# An antibody Fv on the helical face of tubulin-specific chaperone A

The surface covered by this antibody Fv lay mostly along one helical stretch of tubulin-specific chaperone A from a Candidatus Bathyarchaeota archaeon. There, glutamates were interspersed with other polar residues and with hydrophobic side chains. All structures and outcomes below were computed with a structural model, so they are plausible predictions that no experiment has checked.

Target sequence: MGGPSEREYREKLGKIKQKLGKKVVDIKSEFERFEKAKVEMLKRTKEMKHEAEHEVVKMEEDIAKSKDLAPESKQRLRLEIDIVKTEIRESYSQLEIRIAEAVVPV

Starting design: VH: QVQLVQSGAEVKKPGASVKVSCKASGYDIKDRGTNWMRQAPGQGLEWMGWIALYLDKTKYADKFQGRVTFTLDTSISTAYMELSRLRSDDTAVYYCARKDPNAGALAYWGQGTLVTVSS VL: DVVMTQSPLSLPVTLGQPASISCRSSQSALDLFGNTWLHWYLQKPGQSPQLLIYKVSNRFSGVPDRFSGSGSGTDFTLKISRVEAEDVGVYYCMQQKLTPYTFGQGTKLEIK

Heavy and light chain residues carry the prefixes H: and L:, and target residues carry none. Numbering is sequential along each chain and follows no antibody scheme. Each step edited the current lead, the best design up to that point, and was compared with it.

## The light and heavy chain footholds on the helix

In step 1, L:F33I was disfavored by the calculation. The phenylalanine, in CDR-L1, had rested against S91, Y92 and L95. The variant could not be placed reliably, so its contacts were unknown. Isoleucine is also hydrophobic, but its shorter, branched shape may have covered this patch less well than a flat ring.

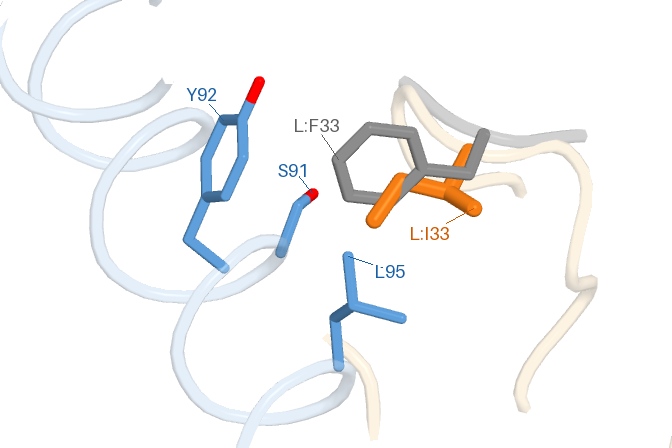
L:F33I beside S91, Y92 and L95, with the old side chain gray, the new one orange and target residues blue. Only one of the repeated predictions is pictured each time, with dashes for its possible hydrogen bonds; some don't hold up in repeat predictions, and the text doesn't count them.

Step 2 introduced H:G33K, and predicted affinity decreased. This CDR-H1 glycine had hydrogen-bonded to E101 through its backbone. A lysine near a glutamate might look attractive, but no dependable pose emerged, suggesting that a long side chain was hard to accommodate.

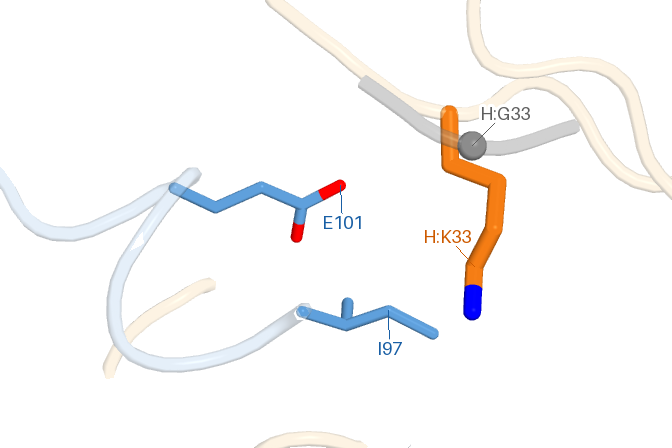
H:G33K with target residues I97 and E101.

With H:Y54D + L:W37T in step 3, the Fv was expected to be a weaker binder. H:Y54, in CDR-H2, had lain against A100 and E101 and hydrogen-bonded to the latter, while the framework residue L:W37 had covered Q94. The new arrangement was uncertain. Losing either ring, or bringing a negative charge near E101, could have been responsible.

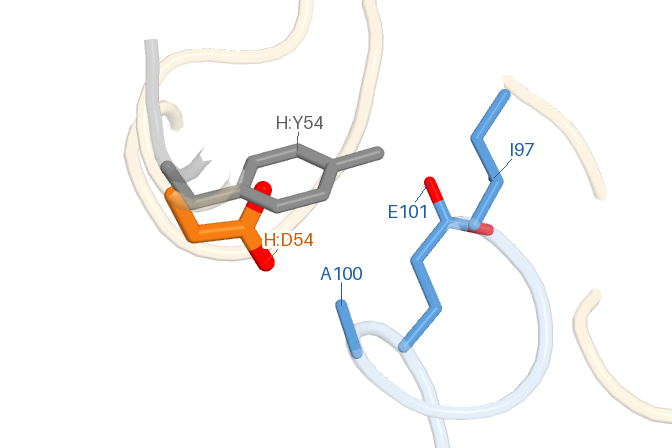
H:Y54D with target residues I97, A100 and E101.

Step 4 combined H:G33K + L:L32N, and predicted affinity decreased sharply. Besides replacing the glycine bonded to E101, it removed a CDR-L1 leucine that had nestled against E87, I88 and S91, with a backbone hydrogen bond to S91. The model gave no trustworthy placement. Since H:G33K alone had cost less, the polar asparagine probably added to the damage by giving up nonpolar contact.

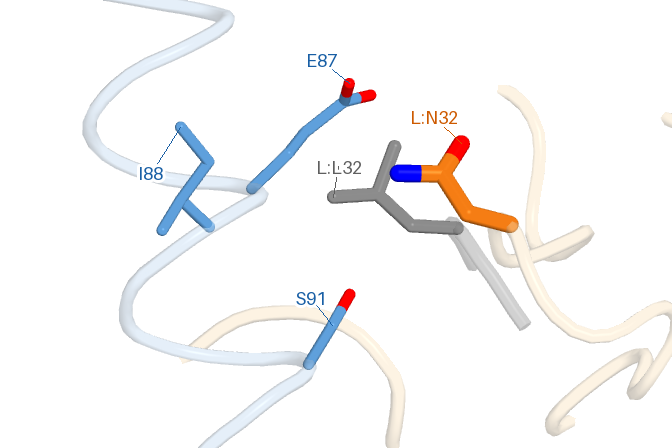
L:L32N, laid onto the earlier design's pose, with target residues E87, I88 and S91.

In step 5, L:F33W gave what was expected to be a weaker binder. Whether tryptophan could still reach S91, Y92 and L95 remained unresolved. With both a smaller aliphatic residue and a larger aromatic one disfavored, this patch appeared to select for shape as well as hydrophobicity. The starting design remained the current lead.

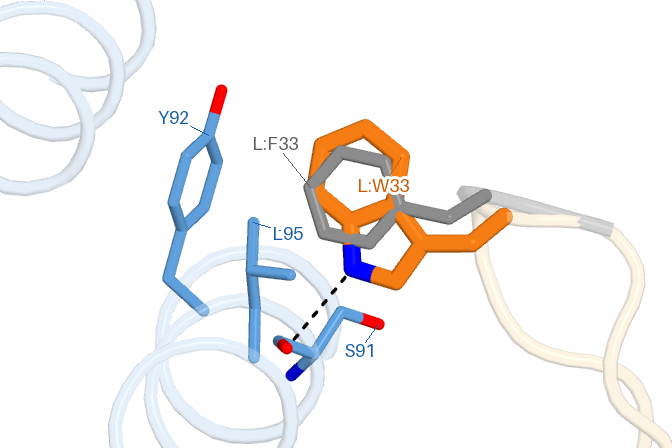
L:F33W with target residues S91, Y92 and L95.

## Q94 and the helical turns on either side

Step 6 made the edit H:K99S, and the modelled interface improved. The CDR-H3 lysine had hydrogen-bonded to Q94, whereas serine bonded to E101. Elsewhere, H:W50 settled against I97 and L:Y101 lost its hydrogen bond to Q94. Removing a long, charged side chain near the target's R98 may have let the heavy chain sit more comfortably. This variant became the current lead.

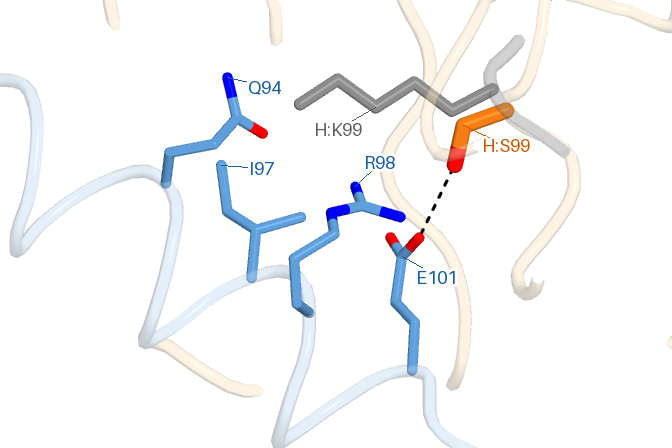
H:K99S with target residues Q94, I97, R98 and E101.

In step 7, L:W37D + L:Y101S was strongly disfavored by the calculation. In the current lead, L:W37 lay against both Q94 and R98, while L:Y101 in CDR-L3 only grazed Q94. Exchanging both rings for small polar groups left no reliable pose. The tryptophan had more contact to lose, although this pair could not separate the two effects.

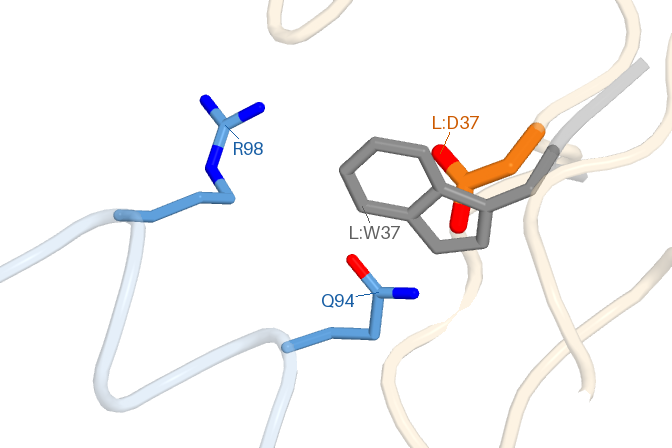
L:W37D with target residues Q94 and R98.

Step 8 paired H:R32H + L:L32F, and the modelled interface deteriorated. In CDR-H1, arginine had leaned on E101, which histidine scarcely reached. In CDR-L1, phenylalanine kept the leucine's contacts with E87 and I88 but lost those with S91, including the backbone hydrogen bond. The bulkier ring may have displaced the loop, but either edit could have caused the decline.

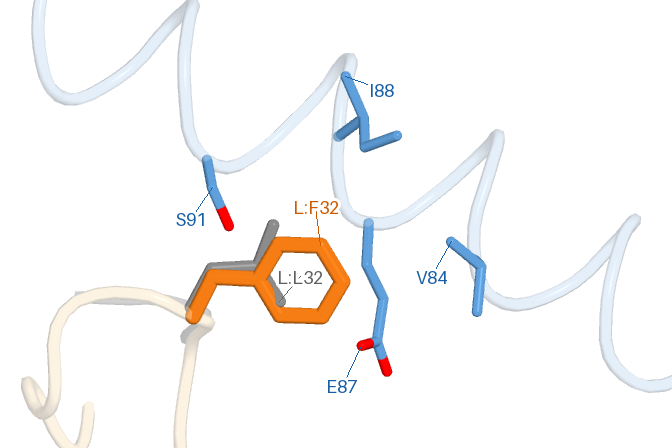
L:L32F with target residues V84, E87, I88 and S91.

## The heavy chain opposite E101

Step 9 applied H:G33K to the lead carrying H:S99, and predicted affinity decreased. The lysine kept the backbone hydrogen bond to E101 and touched I97, and L:Y101 regained its bond to Q94. However, H:W50 left I97, and H:S99 lost its bond to E101. The lysine seemed to gain its contact at its neighbors' expense.

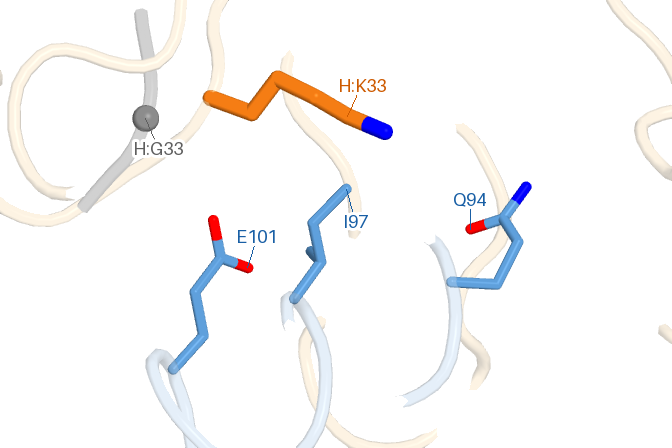
H:G33K with target residues Q94, I97 and E101.

Step 10 combined H:R32F + H:S99A, and predicted affinity increased. Phenylalanine lay against E101 as arginine had. Alanine gave up the serine's hydrogen bond and only brushed R98 and E101, while H:K57 came near the similarly charged K49. These contacts did not explain the gain, and neither edit could be credited alone. Both were carried forward in the current lead.

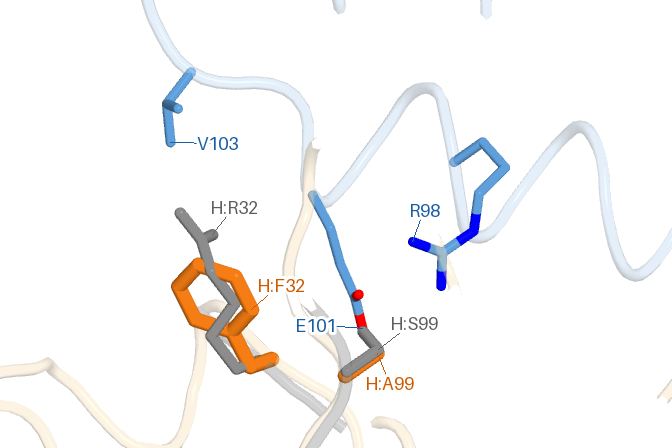
H:R32F + H:S99A with target residues R98, E101 and V103.

In step 11, H:G33K on this new background was strongly disfavored by the calculation. The glycine's backbone had still been bonded to E101, and the variant could not be positioned with any certainty. Lysine had now been disfavored in three different leads, consistent with a need for the small size or backbone flexibility of glycine.

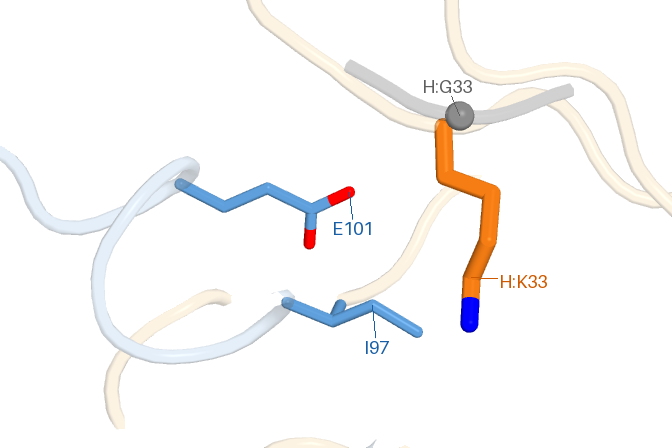
H:G33K beside I97 and E101 of the target.

## The framework and CDR-H3 around R98

Step 12 introduced L:W37L, and the Fv was expected to be a much weaker binder. Leucine still met Q94 but no longer reached R98. New hydrogen bonds, from the H:G104 backbone to R98 and from L:Y101 to Q94, did not compensate. This single edit isolated the value of the tryptophan, whose broad ring probably suited the site by spanning a glutamine and an arginine one helical turn apart.

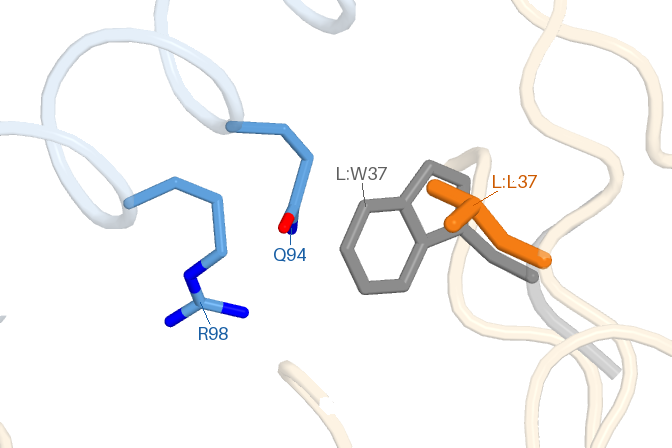
L:W37L with target residues Q94 and R98.

With H:G104Q in step 13, the modelled interface deteriorated. The CDR-H3 glycine had made only glancing contact with R98. Glutamine pressed against that arginine, but L:W37 lost its hold on it. H:P101 also shifted from V103 to E101, and L:Y101 bonded to Q94. The glutamine may have competed with a better partner for R98.

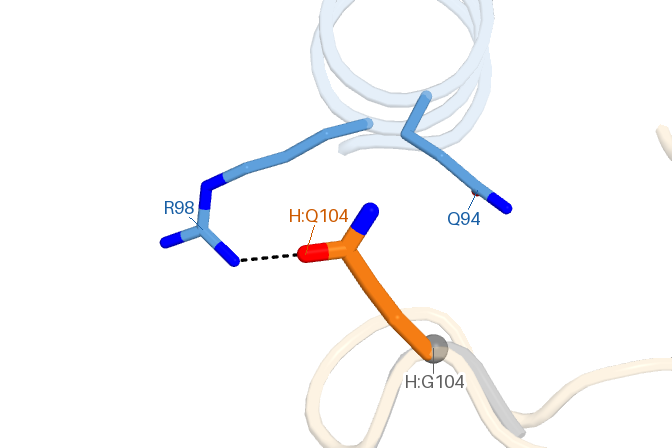
H:G104Q with target residues Q94 and R98.

Step 14 tried H:A99S + H:G104Q, and predicted affinity decreased. Serine restored the hydrogen bond to E101 that alanine lacked, while glutamine again met R98, accompanied by the same changes at L:W37, H:P101 and L:Y101. H:W50 also lost contact with I97. The recovered bond was evidently not enough to rescue a design carrying H:Q104.

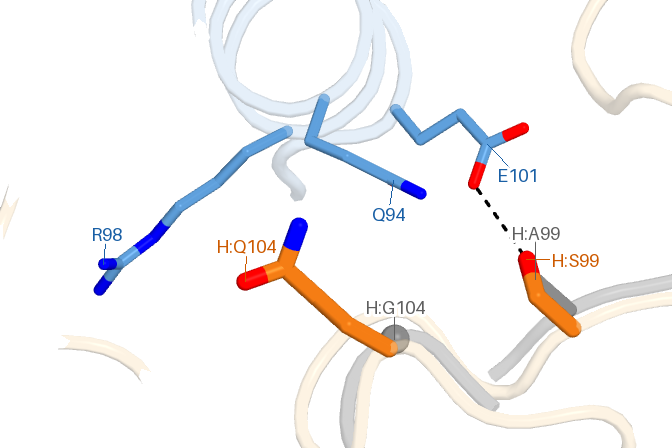
H:A99S + H:G104Q with target residues Q94, R98 and E101.

## The CDR-H2 and CDR-L1 flanks

In step 15, H:A52H was favored by the calculation. The CDR-H2 alanine had made no lasting contact with the target, whereas histidine lay against E101 and hydrogen-bonded to it. H:Y54 gave up its own contacts with E101, H:L55 settled onto L42, I97 and A100, and H:K57 was no longer close to K49. The gain plausibly came from both the new partner for the glutamate and the added hydrophobic contact. This variant became the current lead.

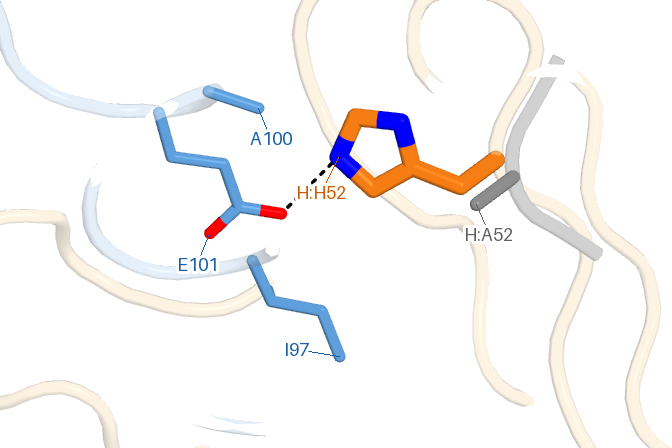
H:A52H with target residues I97, A100 and E101.

In step 16, L:D31T was disfavored by the calculation. At this CDR-L1 position, aspartate and threonine both only skimmed S91, so the contacts offered no explanation. Aspartate may have helped shape the loop that presented L:L32 and L:F33.

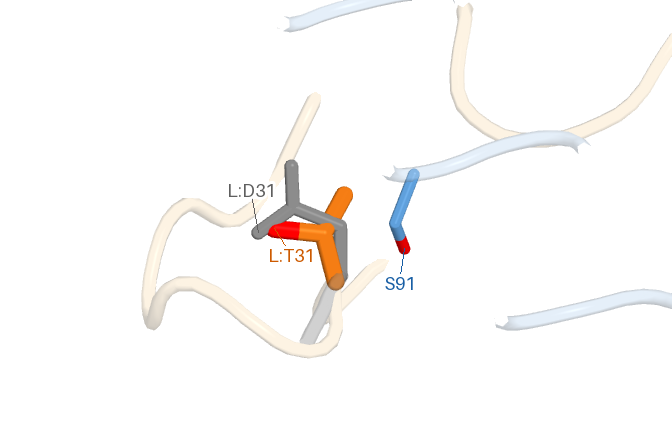
L:D31T with target residue S91.

## The interface as a whole

The best design was that of step 15, which differed from the start by H:R32F + H:A52H + H:K99A. It was expected to be a much stronger binder than the starting design, although its interface was predicted with only moderate confidence.

Final design: VH: QVQLVQSGAEVKKPGASVKVSCKASGYDIKDFGTNWMRQAPGQGLEWMGWIHLYLDKTKYADKFQGRVTFTLDTSISTAYMELSRLRSDDTAVYYCARADPNAGALAYWGQGTLVTVSS VL: DVVMTQSPLSLPVTLGQPASISCRSSQSALDLFGNTWLHWYLQKPGQSPQLLIYKVSNRFSGVPDRFSGSGSGTDFTLKISRVEAEDVGVYYCMQQKLTPYTFGQGTKLEIK

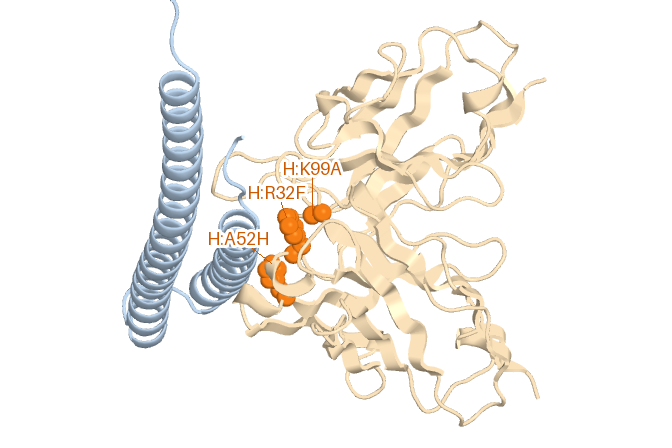
The final complex, with the target pale blue, the binder pale orange and the side chains that differ from the start shown as orange spheres.

On the light chain, the predictions favored keeping well-fitted nonpolar side chains: tryptophan at L:37 across Q94 and R98, and phenylalanine at L:33 against S91, Y92 and L95. Leucine at L:32 also appeared preferable, though it was changed only in pairs, and aspartate was favored over threonine at L:31. CDR-L3 supplied polar contacts that were never edited, with L:Q96 bonded to Q94, L:T99 bonded to E90 and L:K97 in a salt bridge with E87.

On the heavy chain, the predictions favored surrounding E101 with glycine at H:33, a hydrogen-bonding histidine at H:52 and a small residue at H:99, where alanine was favored jointly with phenylalanine at H:32. In the best model, H:W50 and H:L55 covered the hydrophobic patch around I97, H:Y54 touched A100 and bonded to E35, and H:K57 paired with E96.

The predictions argued against lysine at H:33 or H:99, glutamine at H:104, smaller residues at L:37, and isoleucine or tryptophan at L:33. Several disfavored variants gained a hydrogen bond while losing a tryptophan contact with I97 or R98, so a new bond on this surface had to be weighed against the packing lost around it.